A helical minibinder against a GntR family regulator

Target sequence: MSSSTVAETVYNEIRDDILYGELQPGVKLKLEALRERYSVGVNTLREVLNRLVASGFVFVEGQKGFRVVETSPSNFMELTAMRLLLERDGLAASIKHGDVEWEARVAAAHHKLAAVEKQMLNQDSRDLTVRWSQYDREFHQALISACGSNLHMRLHHEIFDQFRRYVVIELKTHGFRAQEIIDEHREICELSLARDLDGAIAKLTDHIETYRRRSQH

Starting binder sequence: MSFRDRFRSFFSAMKYLRRLIRLFSRYDDGDDDEAYLRFLFNKLIAHYFSDDDDRERFYRIARRR

Backbone model:
């Protein structure tokens, strides 16, 4: 495995550990501990940490080293705004321009998401949460996938991952609100495939806003 | 949310989005991103400053930069 391939693998592993809470918000990232945990050399690790700084998961604390970015209500609200911006515009473009291949992508992504959500009615595990999170992102990406902009899709991917950290916190704090979320995803899928733009946008907006409302206690 | 809070959030979001787009350009050498950044700017303005008075106030303050 080449040096750059190792760096990409370690980047994804650290990012996922931040996303799913194995590396807690605000925690100090000690190079020796990370080298051992991820079995990687110091030069590769510094490269990976600098990439995580650029993507917004880690920050440099002066000469004190690296630290996982804190969560905050203001950051969550900003991510919500960016997610709404990207998904509303992407969905509108996709409903207008999407063909049968777009429809197939949406239907397939929804099917996978619905299957894992049914499992979550009776189970609660890290593995199931990880699979759900992957399928949730795939579904929301499928919805906007006919927008005609690769940059839009890449930006959405990064914003969604930043938002996901807050979703995982919500799941750990309040549990999976299974039937409500299942119904929301189904309705978004049905309205989108019916090309009901106003209905799809309204349901998508309410779906995303639900996380903001639940975090306001 | 106060005007001051929305002004801060707008610039925080724009700064972060610019950083991400710059990161993508380092590896993909994508096409000109200026039009897309303008698109994002206009959408965030509409989100944070939907009121005409707020938008005028925003441009008045931001122009000094």
């Amino acid at each position: 495995m080449s040096s750059s391939t190792v760096a990409e693998t370690v980047y994804n592993e650290i990012r996922d550990d931040i996303l799913y809470g194995e590396l807690q918000p605000g925690v100090k990232l000690k190079l020796e501990a990370l080298r051992e945990r991820y079995s990687v050399g110091v030069n590769t690790l510094r490269e990976v940490l600098n990439r995580l700084v650029a993507s917004g998961f880690v920050f440099v604390e002066g000469q004190k080293g690296f630290r996982v970015v804190e969560t905050s209500p203001s950051n969550f609200m900003e991510l919500t705004a960016m997610r709404l911006l990207l998904e509303r515009d992407g969905l509108a473009a996709s409903i207008k321009h999407g063909d049968v291949e777009w429809e197939a992508r949406v239907a397939a992504a929804h099917h996978k998401l619905a299957a894992v959500e049914k499992q979550m009615l009776n189970q609660d595990s890290r593995d199931l949460t990880v699979r759900w999170s992957q399928y949730d992102r795939e579904f929301h990406q499928a919805l906007i996938s006919a927008c005609g902009s690769n940059l839009h899709m890449r930006l959405h991917h990064e914003i969604f991952d930043q938002f996901r950290r807050y979703v995982v916190i919500e799941l750990k704090t309040h549990g999976f609100r299974a039937q409500e979320i299942i119904d929301e995803h189904r309705e978004i899928c049905e309205l989108s495939l019916a090309r009901d733009l106003d209905g799809a946008i309204a349901k998508l907006t309410d779906h995303i806003e639900t996380y903001r409302r639940r975090s306001q206690h | 949310m106060s005007f001051r809070d929305r002004f801060r959030s707008f610039f925080s979001a724009m700064k972060y989005l610019r950083r991400l787009i710059r990161l993508f350009s380092r590896y993909d050498d994508g096409d000109d991103d200026e039009a897309y950044l303008r698109f994002l700017f206009n959408k965030l303005i509409a989100h944070y400053f939907s009121d005409d008075d707020d938008r005028e106030r925003f441009y008045r303050i931001a122009r000094r930069r």

The target was a GntR family transcriptional regulator from Thalassospira, possibly one domain of it. Its largely helical site combined the nonpolar A54, M82, L85, L151, L155 and I159 with the polar E78, D89, H152, R154, E158 and Q162. The 65-residue binder met this surface with two helices. In what follows, residues numbered below 50 belong to the binder and all higher ones to the target.

All structures were computed, and each change in binding reflects a model's assessment of the interface rather than a measurement. Each variant was built on, and compared with, the baseline, the leading design at that point.

1. Given Y16Q, the binder was predicted to bind the target better. On helix 1, the tyrosine had lain against the target's M82 and I159 and hydrogen bonded to Q162 and the S55 backbone. Glutamine kept only the bond to Q162, while the binder's L20 reached I159 and F39 left H152. A slimmer polar side chain may have let the helix settle more comfortably. This variant became the baseline.

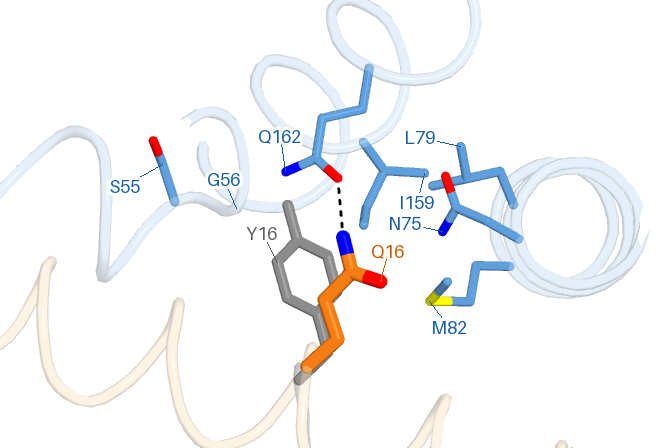
Y16Q near the target's S55, M82, I159 and Q162, with the old side chain gray, the new one orange and target residues blue. Only one of the repeated predictions is pictured each time, with dashes for its possible hydrogen bonds; the text follows the consensus of the predictions, so the two can differ.

2. The model suggested that I21Y with D28Y left affinity far lower than before. I21 on helix 1 had grazed the target's L151, and D28, in a loop, had formed a salt bridge with R154. The variant could not be placed reliably on the target. Loss of the charge pair or crowding by a new ring could have been responsible, and neither mutation was kept.

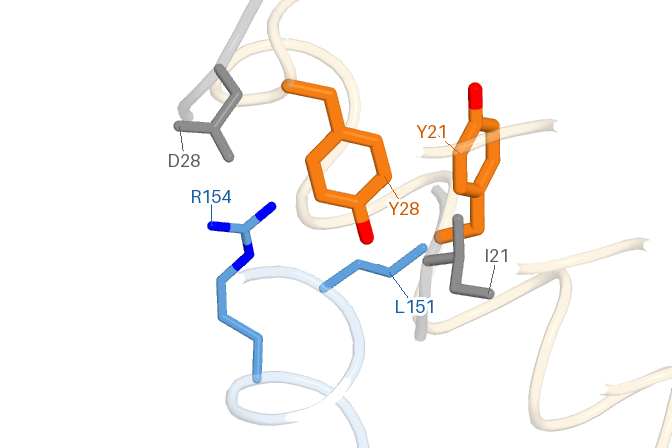
I21Y and D28Y with the target's L151 and R154.

3. Introducing A13G and R19H was expected to lower binding. A13 had rested against the target's M82, whereas glycine only brushed M82 and E78. R19's faint contact with V53 and A54 disappeared, and L20 lost I159. Glycine removes a methyl group and tends to destabilize helices, a plausible cost, although the two mutations were not separated. The baseline stood.

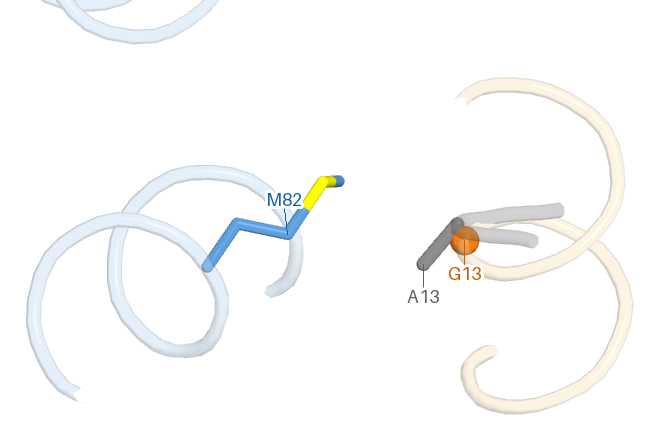
A13G beside the target's M82.

4. Incorporating Y36W sharply reduced predicted affinity, and it was discarded. Tryptophan on helix 2 still met the target's L151, H152 and L155, but lacked the tyrosine's hydrogen bond to H152. The binder's L17 and L40 lost L155, and the K43 salt bridge to D89 broke. New contacts from I21 and D31 did not compensate, suggesting that both the hydroxyl and the size of tyrosine suited this spot.

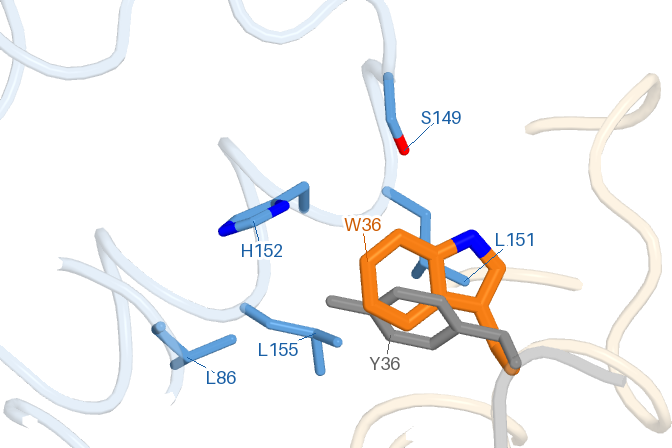
Y36W among the target's L151, H152 and L155.

5. For L20M, the computed effect on binding was neutral. Leucine on helix 1 had touched the target's S55, L155, E158 and I159, and methionine retained the two hydrophobic partners. I21 gained contact with L151 and L155, while Q16 moved its hydrogen bond from Q162 to E78. The exchanges apparently balanced, and leucine stayed.

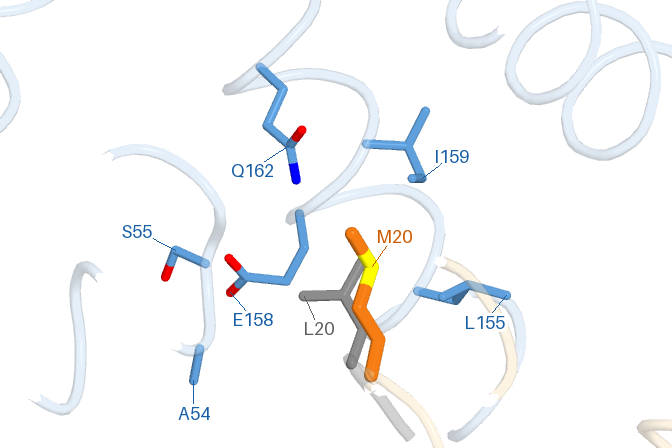
L20M near the target's L155, E158 and I159.

6. With S9R and Y48F, the binder was predicted to bind far worse. Arginine on helix 1 extended the serine's contact with the target's E78 to S74 and M77, but formed no salt bridge. Y48 on helix 2 had skimmed M77, E78 and A81, and phenylalanine lay against A81 alone. These modest changes did not explain so large a loss, and the pair was dropped.

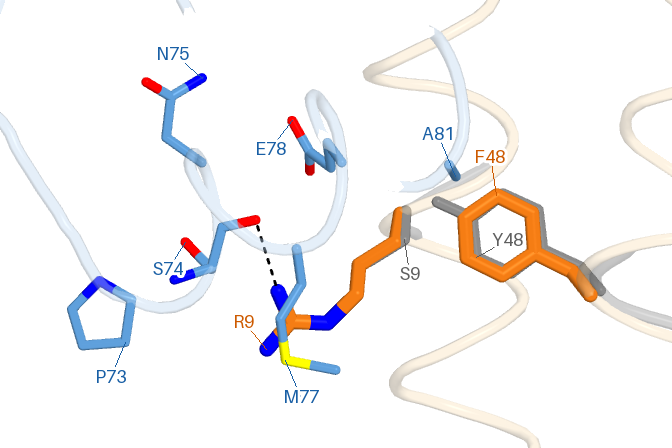
S9R and Y48F near the target's S74, M77, E78 and A81.

7. The model suggested that F24L with Y48P left affinity much lower, and the baseline was retained. F24 on helix 1 had covered the target's L151, R154, L155 and E158, while Y48 had made only glancing contacts. No dependable bound arrangement emerged. Proline cannot donate a backbone hydrogen bond and may have disrupted helix 2, though this variant alone could not assign the blame.

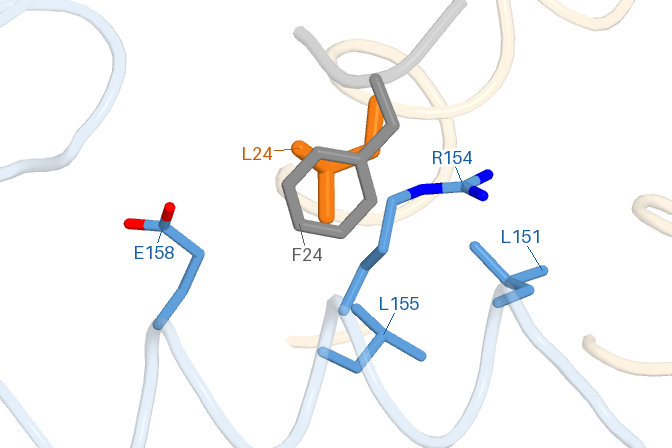
F24L with the target's L151, R154, L155 and E158.

8. Introducing Q16R and K43L lowered predicted binding. Arginine kept the hydrogen bond to the target's Q162 and added another to N75, a salt bridge to E78 and contact with M82. On helix 2, leucine preserved the lysine's contact with L85 but not its salt bridge to D89. A13 also lost M82 and L20 lost I159, so the long arginine may have gained its bonds at the expense of neighboring packing. Neither mutation was adopted.

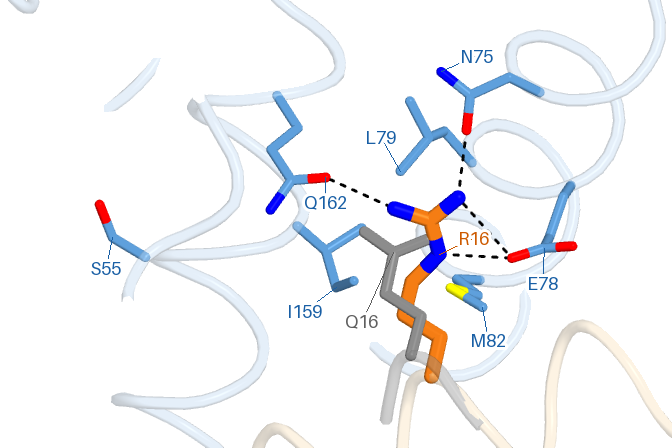
Q16R among the target's N75, E78, M82 and Q162.

9. Incorporating R26E and Y48Q was expected to reduce affinity greatly, and the pair was set aside. R26, in a loop, had made no lasting contact with the target, and Y48 only light ones, yet the variant had no credible docked position. Every replacement of Y48 had now accompanied a large loss. The tyrosine may have supported the binder's own structure, but it was never changed alone.

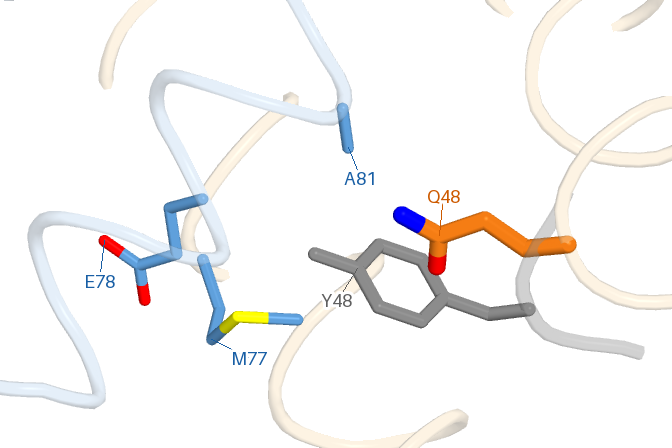
Y48Q near the target's M77, E78 and A81.

10. For A13V with F24L, the modelled effect on binding was favorable. Valine kept the alanine's contact with the target's M82 and also reached E78. Leucine gave up L151 but held R154, L155 and E158. I21 gained L155, L17 lost I159, and Q16 switched from Q162 to E78. Helix 1 may have fitted better with more bulk at 13 and less at 24, though neither mutation could be credited alone. The result also pointed to the proline as the likelier problem in variant 7. Both mutations entered the baseline.

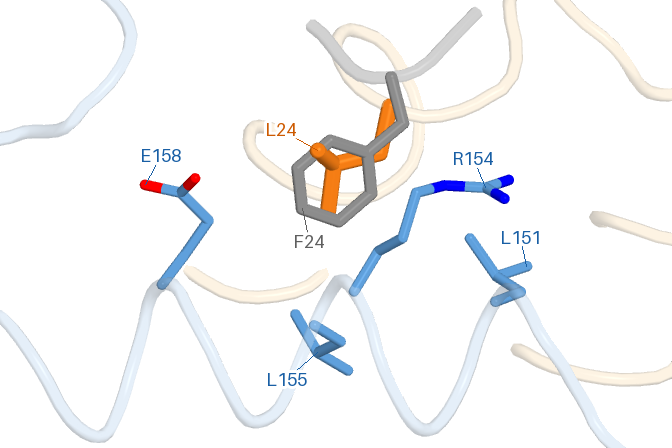
F24L beside the target's L151, R154, L155 and E158.

11. Given S9F and L20T, the binder was predicted to bind no differently. Phenylalanine spread over the target's M77, E78 and A81, where serine had just grazed E78. Threonine kept L155 and E158 but lost I159. The binder's M1, K43 and H47 also lost packing contacts, so the new ring brought no evident net gain, and the baseline stood.

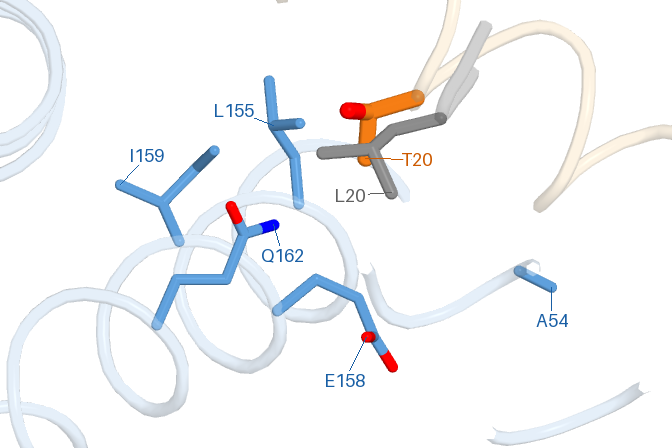
L20T near the target's L155, E158 and I159.

12. The model suggested that S12R left affinity about where it was. On helix 1, the serine's hydrogen bond to the target's E78 became a salt bridge with added packing. S9 also bonded to E78, while Q16 returned to Q162. The glutamate seemed to trade one set of partners for another of similar worth, and S12 was retained.

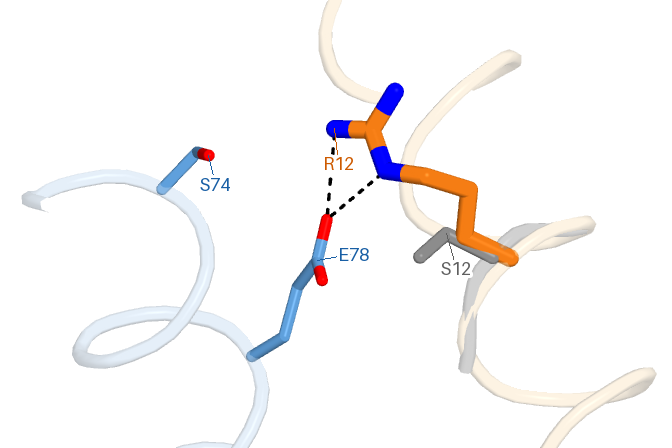
S12R with the target's S74 and E78.

13. Introducing K43L alone left predicted binding intact. Leucine touched the target's L85 and D89 without the salt bridge, and nothing else shifted. The charge pair thus appeared dispensable, perhaps because exposed ion pairs compete with water. This made Q16R the likelier cause of the loss in variant 8, although the baseline had since changed. Lysine stayed.

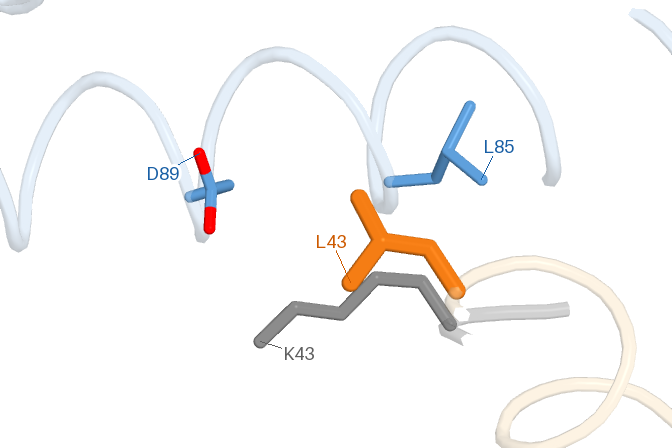
K43L beside the target's L85 and D89.

14. Incorporating S9F and S12R was not expected to alter affinity. Phenylalanine again covered the target's M77, E78 and A81, and arginine replaced the serine's hydrogen bond to E78 with a salt bridge. H47 gained a hydrogen bond to R88 but left A81, while M1 lost M77 and K43 lost L85. Contacts seemed merely redistributed, and the pair was not kept.

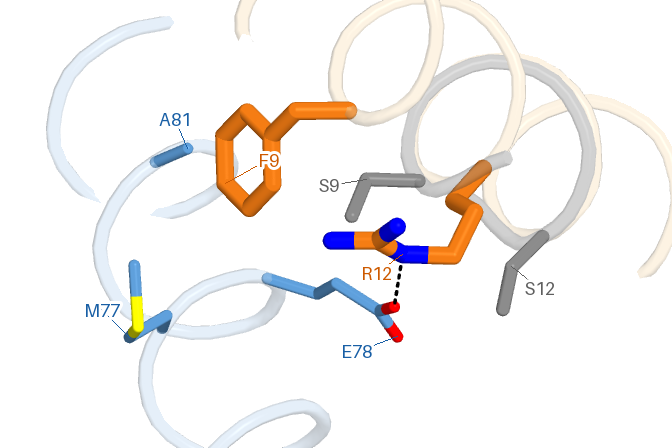
S9F and S12R near the target's M77, E78 and A81.

15. For L20T alone, the computed effect was neutral. The shorter, more polar threonine held the target's L155 and E158 but not I159. L24 picked up L151, and Q16 lost its bond to E78. Since methionine had also been tolerated, position 20 appeared fairly permissive. The baseline was unchanged.

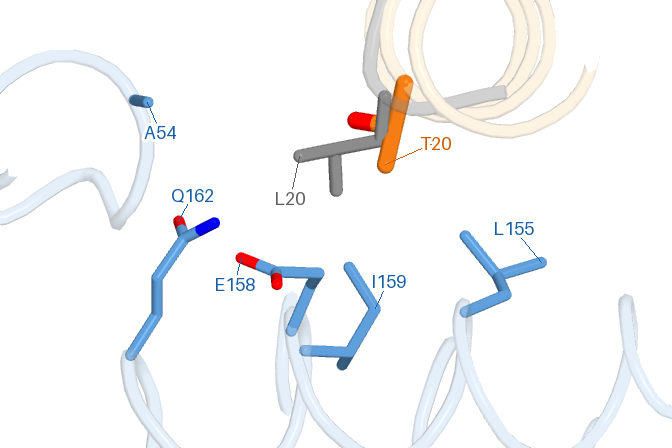
L20T with the target's L155, E158 and I159.

16. With M1Y, the binder was predicted to bind about as well, and the mutation was not adopted. The methionine at the binder's N terminus had lain against the target's M77, whereas tyrosine found no stable partner. Chain ends are often mobile, and this contact probably contributed little.

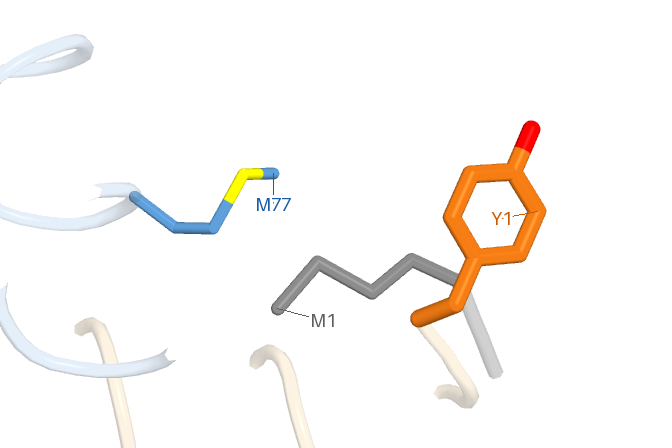
M1Y near the target's M77.

17. The model suggested that S9F alone left affinity essentially unchanged. The ring turned the serine's faint touch on the target's E78 into broader contact with M77, E78 and A81. M1 lost M77 and H47 lost A81, as in both earlier S9F variants, so phenylalanine apparently took over surface that the binder already covered. Serine stayed.

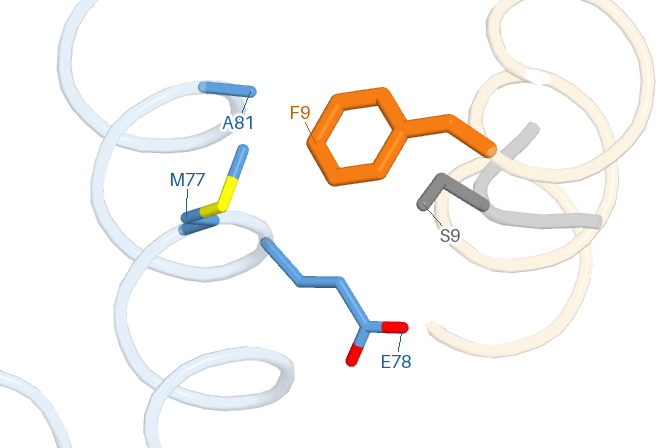
S9F against the target's M77, E78 and A81.

18. Introducing R19V was expected to leave binding intact. Arginine on helix 1 had hydrogen bonded to the backbone of the target's V53 and A54, while valine made no persistent contact. Those bonds seemed to add little, which hinted that glycine had been the costlier change in variant 3. The baseline was retained.

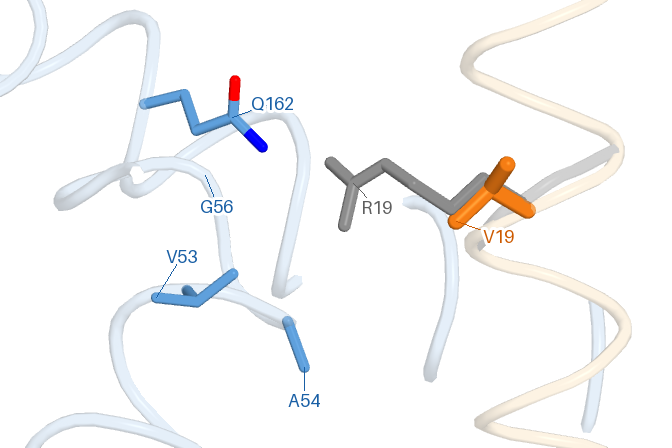
R19V near the target's V53 and A54.

The best design overall was variant 10, carrying A13V, Y16Q and F24L. It was predicted to bind better than the starting design, with a confidently modelled interface.

Final binder sequence: MSFRDRFRSFFSVMKQLRRLIRLLSRYDDGDDDEAYLRFLFNKLIAHYFSDDDDRERFYRIARRR

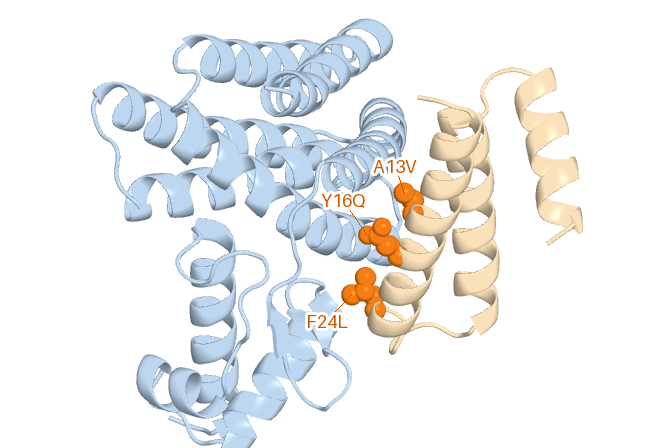
The final complex, with the target pale blue, the binder pale orange and the side chains that differ from the start as orange spheres.

For this target, the predictions favored moderately sized side chains along binder helix 1. Glutamine suited position 16, within reach of the target's E78 or Q162, and valine at 13 together with leucine at 24 suited the surfaces around M82 and L155. The nonpolar L17, L20 and I21 completed that face, although 20 also accepted methionine or threonine. On helix 2, the predictions favored tyrosine at 36, hydrogen bonded to the target's H152, while L40, K43 and L44 covered L85.

The substitutions tested singly at binder positions 1, 9, 12, 19 and 43 made no appreciable predicted difference, even when they added or removed a salt bridge. The clearest mutation to avoid was Y36W. Evidence from paired mutations also argued against glycine at 13, arginine at 16, tyrosines at 21 and 28 together, and replacing Y48.